# Shaping a minibinder against a DUF2442 protein

The target is a bacterial protein containing a DUF2442 domain. Its site combines short strands, the loops beside them and parts of nearby helices.

Target sequence: MNTDIKTIKALPDFKLQVELADGSRGVFDLRPHLGHPGMAALTDPAYFSRVTVLLGAATWPGGEDIAPETLAAQLQSLQVA

Starting 70-residue minibinder: GKSVKELIDELIEEAKKEPDPVIVAEDFFRAVRENGVTLTNKDLRPVAKVFREYFGEEGIEAFLKELALQ

Computed backbone of the complex, before any changes:
């Protein structure tokens, strides 16, 4: 299983659009996680938008990250009409 | 051989003393090879954070360049 993130994009409302290395795509909702220790800076939408991929994980400039396994387990499939 | 944790502890001790992140990165990966350790991205992310802590973004760049040579 390869849950490494290939591409990532910040969306409104603290969501992340993600493509995993295995080709899976989806949306991850960060809002349930914003109350955790170390995540307070992510509540600023401008800062939230600065997400990048570092070694397969979502990472922010201040060192915040999300374990790729956690993100992959909570990824919501993109809706297709 | 040494564990991933021991290699990271040694990295931290070198990063405190050595101002050149390229030298620190080269030394780290040499130790990895000498100990026959296989590293995943999960293992490497805390290593990258050490480089950021002691050397800033220049340190992450040096680490990633050296990783790419492995």
């Amino acid at each position: 299983m390869n849950t490494d993130i290939k591409t990532i994009k910040a969306l409104p409302d603290f969501k992340l659009q993600v493509e995993l290395a295995d080709g899976s795509r989806g949306v991850f909702d960060l809002r349930p996680h914003l109350g955790h220790p170390g995540m307070a800076a992510l509540t600023d939408p401008a800062y939230f938008s600065r997400v990048t991929v570092l070694l397969g994980a979502a990472t922010w400039p201040g060192g915040e990250d999300i374990a790729p396994e956690t993100l992959a387990a909570q990824l919501q499939s993109l809706q297709v009409a | 051989g040494k564990s991933v944790k021991e290699l990271i502890d040694e990295l931290i001790e070198e990063a405190k003393k050595e101002p050149d992140p390229v030298i620190v990165a080269e030394d780290f990966f040499r130790a990895v090879r000498e100990n026959g350790v296989t590293l995943t991205n999960k293992d490497l992310r805390p290593v990258a954070k050490v480089f950021r802590e002691y050397f800033g973004e220049e340190g992450i760049e040096a680490f990633l360049k050296e990783l790419a040579l492995q």

All structures here are computer models, and every effect on binding is predicted from them, with nothing measured.

The site offers two leucines, L54 and L55, a loop running through P61, G62 and G63, and charged residues including D4, R50 and D65. The binder starts out facing it with N41, R45 and K49 on helix 3 and L64 on helix 4. Each candidate mutates the running best, which is initially this starting design.

## Around the target's leucines

Do R45L, R52Q and F63Y make a better or a worse binder? A worse one, by prediction. The binder's R45 hydrogen-bonds to the backbone of target L55 and lies against target L55, A57 and P68, while R52 and F63 only graze the surface. Leucine cannot make that bond, a plausible cause, though the candidate's placement is too uncertain to show new contacts.

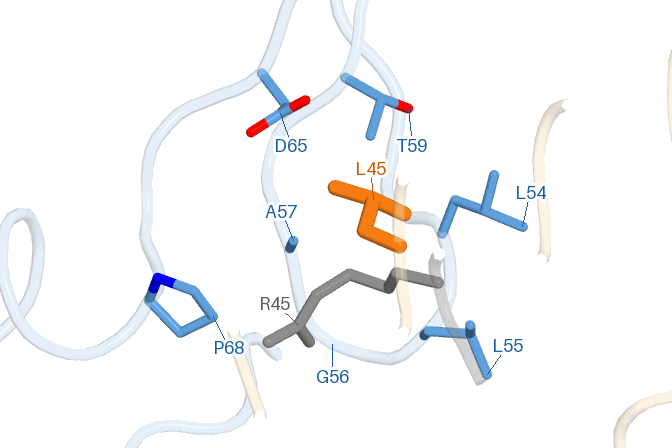
R45L near target L55, A57 and P68, with the old side chain gray, the new one orange and target residues blue. Only one of the repeated predictions is pictured each time, with dashes for its possible hydrogen bonds; the text follows the consensus of the predictions, so the two can differ.

How does a candidate with N41D, L44A and F63M compare with the running best? It is predicted to bind more weakly, with no dependable docking. The binder's N41 hydrogen-bonds to target D4, so aspartate would put like charges together. The other mutations alter side chains that brush target L55.

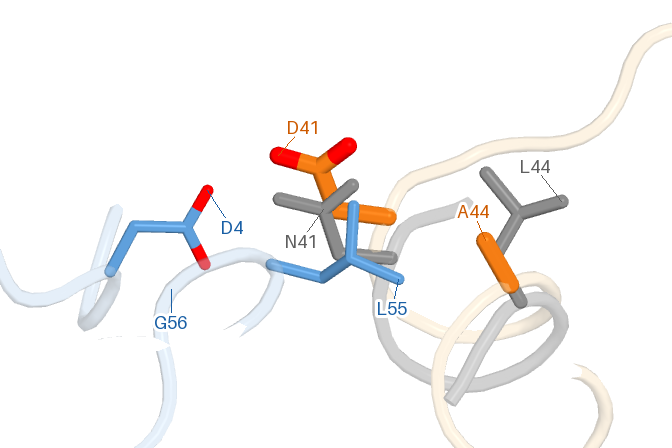
N41D and L44A beside target D4, L55 and G56.

If G1S, D43E and I60M were the only differences, would binding stay the same? No, it is predicted to increase, and this becomes the running best. None of the old residues holds a steady contact, but flexible M60 reaches target L54, and the binder's F63 settles against target L55. Added nonpolar packing may explain the gain, though no mutation is tested alone.

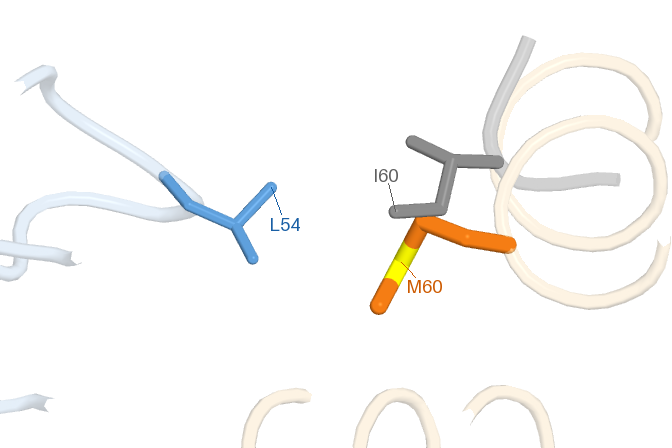
I60M beside target L54.

Is there any binding penalty from N41Q, L44R, R52V and E57D? Yes, a large predicted one, and the model cannot place the candidate reliably. The binder's N41 and L44 both rest on target L55. Glutamine may overshoot asparagine's bond to target D4, while arginine brings charge to a greasy contact.

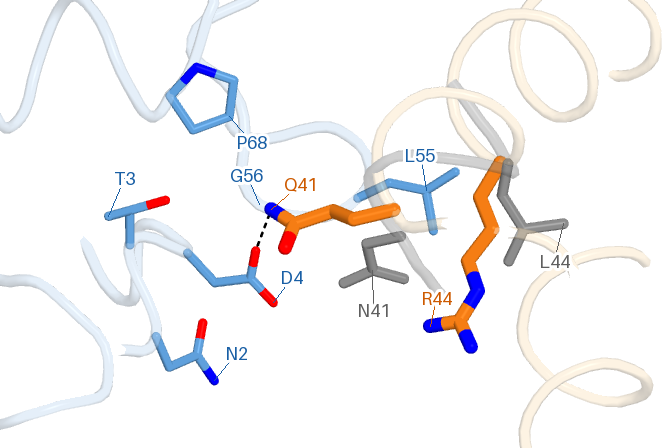
N41Q and L44R near target D4, L55 and P68.

## Helix 3 and the loops it faces

Is a candidate with K42E, R52H and E57D worse at binding? Yes, the prediction is worse. The binder's R52 leans on target G63, while K42 and E57 skim target E69 and P61. Glutamate at 42 might repel target E69, but without a trustworthy arrangement, the contacts settle little.

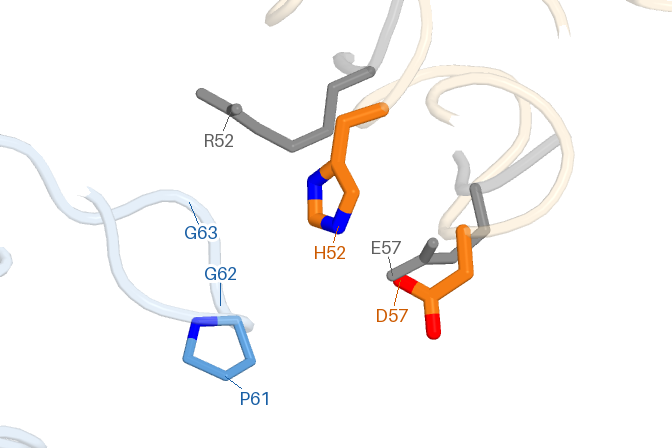
R52H and E57D near target P61, G62 and G63.

Do K42M, R45F and K49E make binding tighter or looser? Much looser, in the prediction, with no clear docking. In the running best, R45 forms a salt bridge with target D4, and K49 forms one with target D65. Phenylalanine cannot pair with an acid and glutamate would repel one, so lost charge pairing is a likely cause.

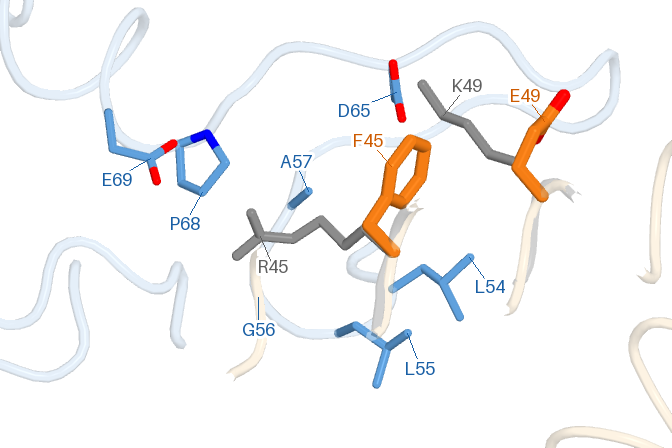
R45F and K49E, laid onto the earlier design's pose, near target L55, D65 and P68.

Do T40S, L44M, R52G and L69Q give a better or a worse binder? A better one, by prediction, and all four carry forward. M44 keeps leucine's contact with target L55, while positions 40 and 69 make no steady contact. G52 only grazes target G62 and G63, where arginine pressed on the latter.

Elsewhere, the binder's E57 gains a salt bridge with target R50 and packs against target P61, and M60 moves from target L54 to G62. Removing the side chain at 52 may let helix 4 settle against this loop, though the mutations share the credit.

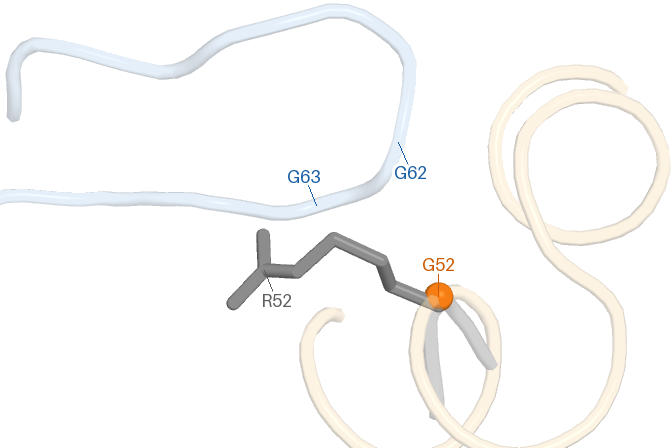
R52G near target G62 and G63, with the old binder laid onto the new pose.

How does binding compare after M44Y, G56L and L67I? It is predicted to be far weaker, and the placement becomes doubtful. Tyrosine may be too bulky where M44 meets target L55, and leucine may crowd the spot where the binder's G56 skims target G62. The binder's L67 has only a faint contact with target L55 to lose.

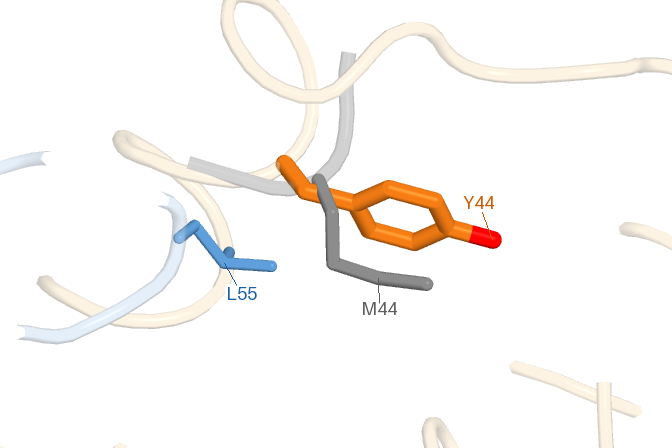
M44Y beside target L55.

## The binder's R45 and its surroundings

With N41L, R45M, G56N and L67V, would binding stay the same? No, it is expected to fall sharply, with no reliable model of the complex. Methionine might mimic R45's packing on target L55 and P68, but it cannot supply the salt bridge to target D4 or the backbone hydrogen bond. Asparagine also adds bulk near target G62.

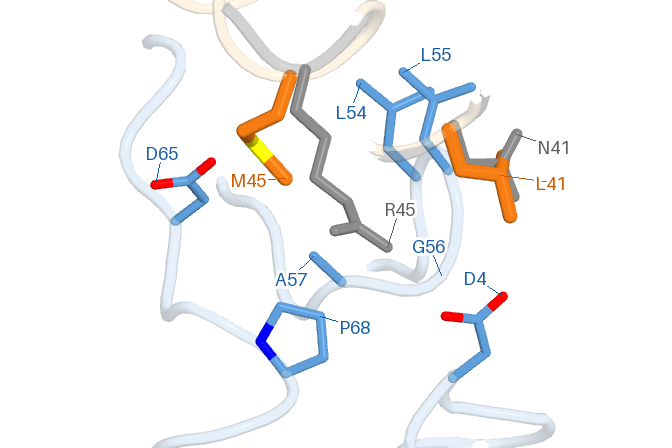
R45M and N41L, laid onto the earlier design's pose, near target D4, L55 and P68.

Do R45Y, E57H and L64Q carry a binding penalty? Yes, a heavy one is predicted, and the docking is uncertain. These mutations remove the binder charges paired with target D4 and R50, and put a polar amide where leucine meets target L54. Any of these changes could contribute.

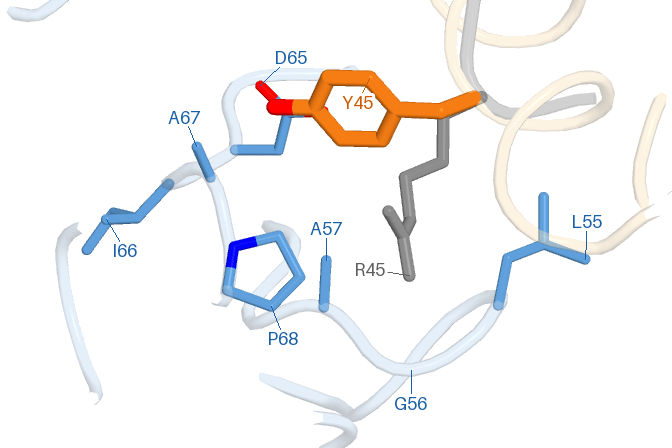
R45Y, laid onto the earlier design's pose, near target L55, A57 and P68.

Is a candidate with R45T, G52H, E57Q and L64M worse at binding? Yes, far worse in the prediction, which finds no convincing placement. Threonine is probably too short to replace R45's reach to target D4, and glutamine lacks E57's charge opposite target R50. Histidine also restores bulk beside target G62 and G63.

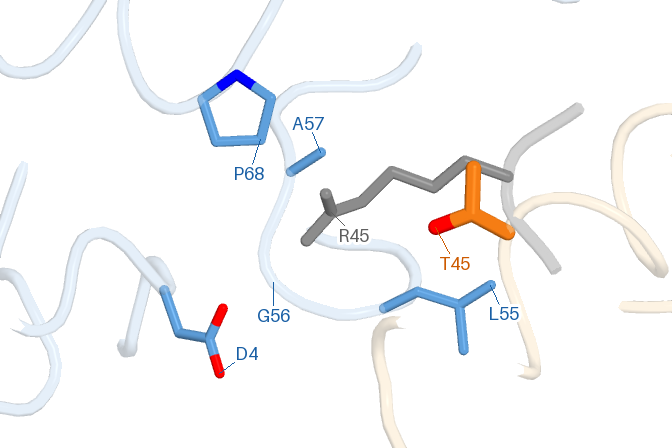
R45T near target D4, L55 and P68.

Do N41Q, R45K, K49E and L64N tighten or loosen binding? They are predicted to loosen it greatly, leaving the arrangement unresolved. Lysine keeps R45's charge but lacks the broad, flat group suited to engaging both target D4 and the L55 backbone. K49E also reverses the charge facing target D65, so lysine alone cannot be blamed.

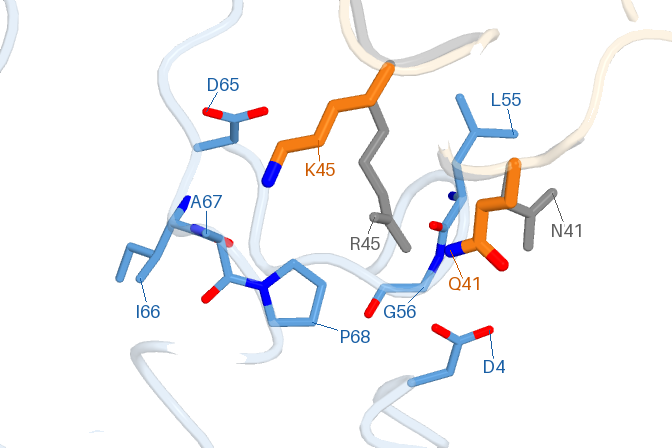
R45K and N41Q, laid onto the earlier design's pose, near target D4, L55 and D65.

## The helix 4 face

Do the binder mutations F55Y and L64R make it better or worse? Better, by prediction, and this is the new running best. R64 lies against target L54 as leucine did, probably using its long hydrocarbon stem. The binder's F63 gains contact with target L54, and L67 now packs on target L55. Binder position 55 has no steady contact before or after, so its role is unexplained.

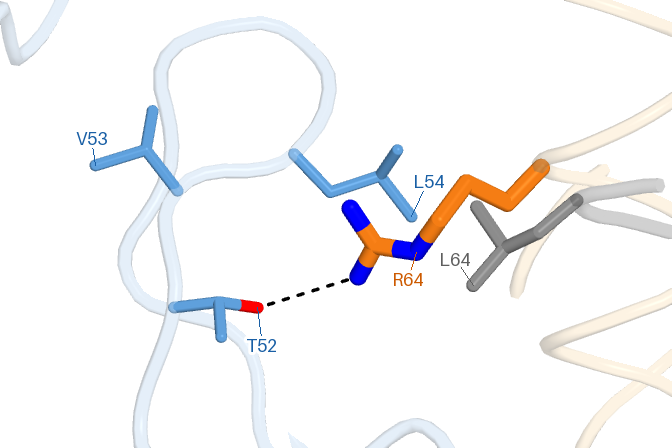
L64R beside target T52, V53 and L54.

How does a candidate with E57W and R64Q compare? It is predicted to bind far more weakly. W57 spreads over target Y47, R50, P61 and G62 but gives up the salt bridge to R50. Q64 still meets target L54, while the binder's F63 loses that contact. The tryptophan's broader packing apparently cannot make up for these losses.

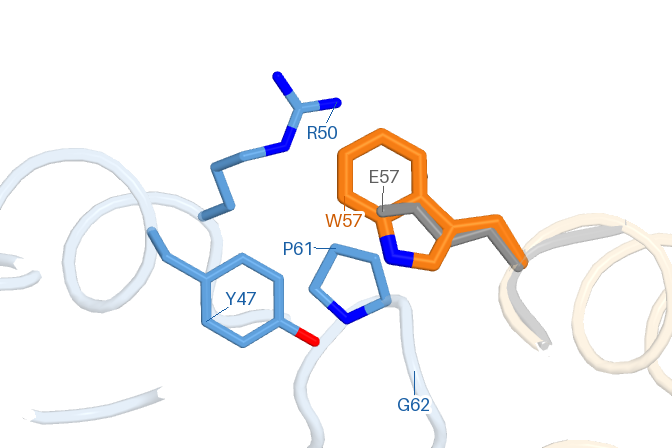
E57W among target Y47, R50, P61 and G62.

Would binding stay the same with N41M, E57Q and M60T? No, a steep drop is predicted, with no dependable placement. Methionine cannot replace N41's hydrogen bond to target D4, and glutamine neutralizes the partner of target R50. Threonine is probably too short to cover target G62 and G63 as M60 does.

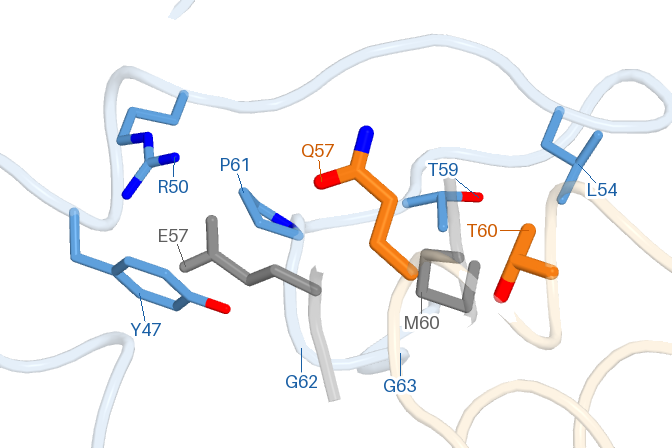
M60T and E57Q near target R50, P61, G62 and G63.

Is there a penalty for N41K, R45K, E57A and M60L? Yes, a large predicted one, and the binder's position is unclear. Lysines at 41 and 45 look complementary to target D4 but may miss the original hydrogen-bond geometry. Alanine also removes the salt bridge to target R50.

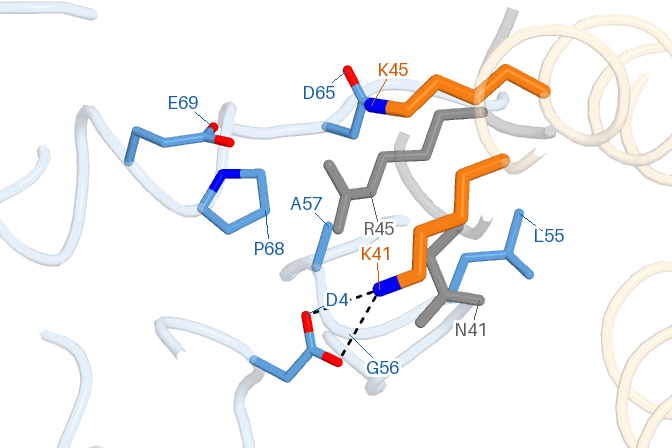
R45K and N41K near target D4, L55 and D65.

Is a candidate with R45M, K49N and F63I worse at binding? Yes, it is predicted to be much worse, without a credible docking. The charges facing target D4 and D65 disappear, and a smaller, branched side chain replaces the ring spanning target L54 and L55.

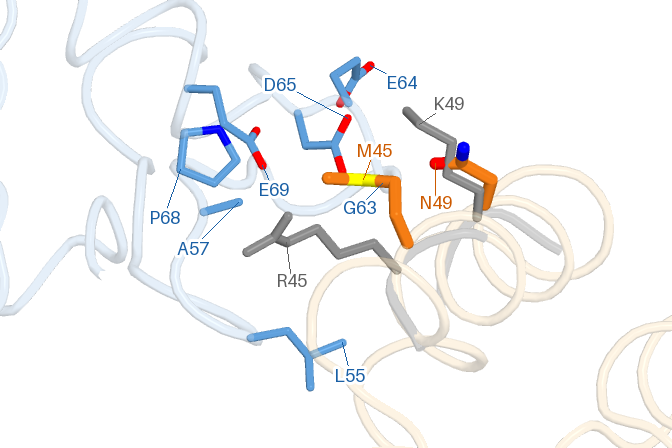
R45M and K49N, laid onto the earlier design's pose, near target L55, D65 and P68.

Do E57K and F63W make binding tighter or looser? Far looser, according to the prediction, and the complex is again uncertain. Lysine would face target R50 with a like charge, while tryptophan may be too large for F63's place against the target's leucines.

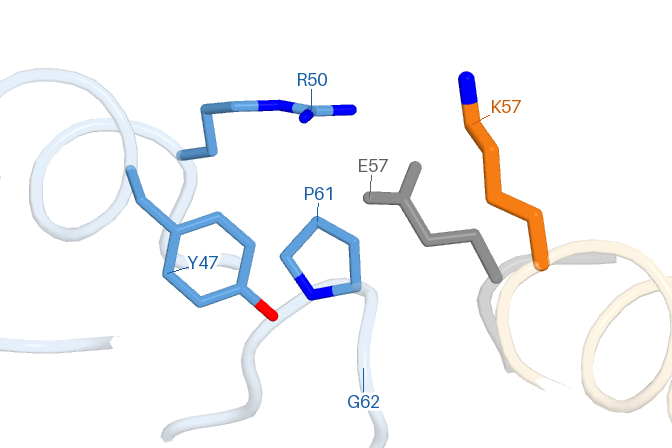
E57K near target Y47, R50, P61 and G62.

## The whole interface

The best design carries G1S, T40S, D43E, L44M, R52G, F55Y, I60M, L64R and L69Q. It is predicted to bind far better than the start, and its interface is modelled with confidence.

Final sequence: SKSVKELIDELIEEAKKEPDPVIVAEDFFRAVRENGVTLSNKEMRPVAKVFGEYYGEEGMEAFRKELAQQ

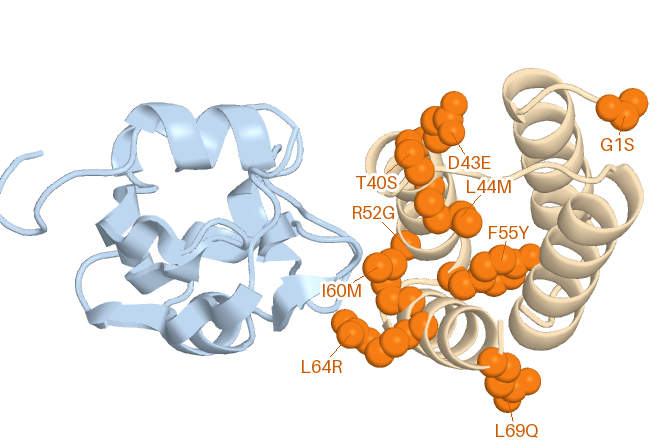
The final complex, with the target pale blue, the binder pale orange and side chains that differ from the start as orange spheres.

The predictions favor covering target L54 and L55 with hydrocarbon, supplied by the binder's M44, F63, L67 and the stem of R64. Around that patch they favor matched polar partners on the binder: asparagine at 41 and arginine at 45 for target D4, lysine at 49 for target D65, and glutamate at 57 for target R50. R45 also bonds to the target's L55 backbone, and every candidate replacing it fares worse. Beside target G62 and G63, the favored binder has glycine at 52 and a flexible methionine at 60.

Since mutations always come in groups, these preferences are inferences. They argue against neutralizing or reversing the paired charges, adding bulk at binder positions 52 and 56, or crowding the target's leucines with larger rings.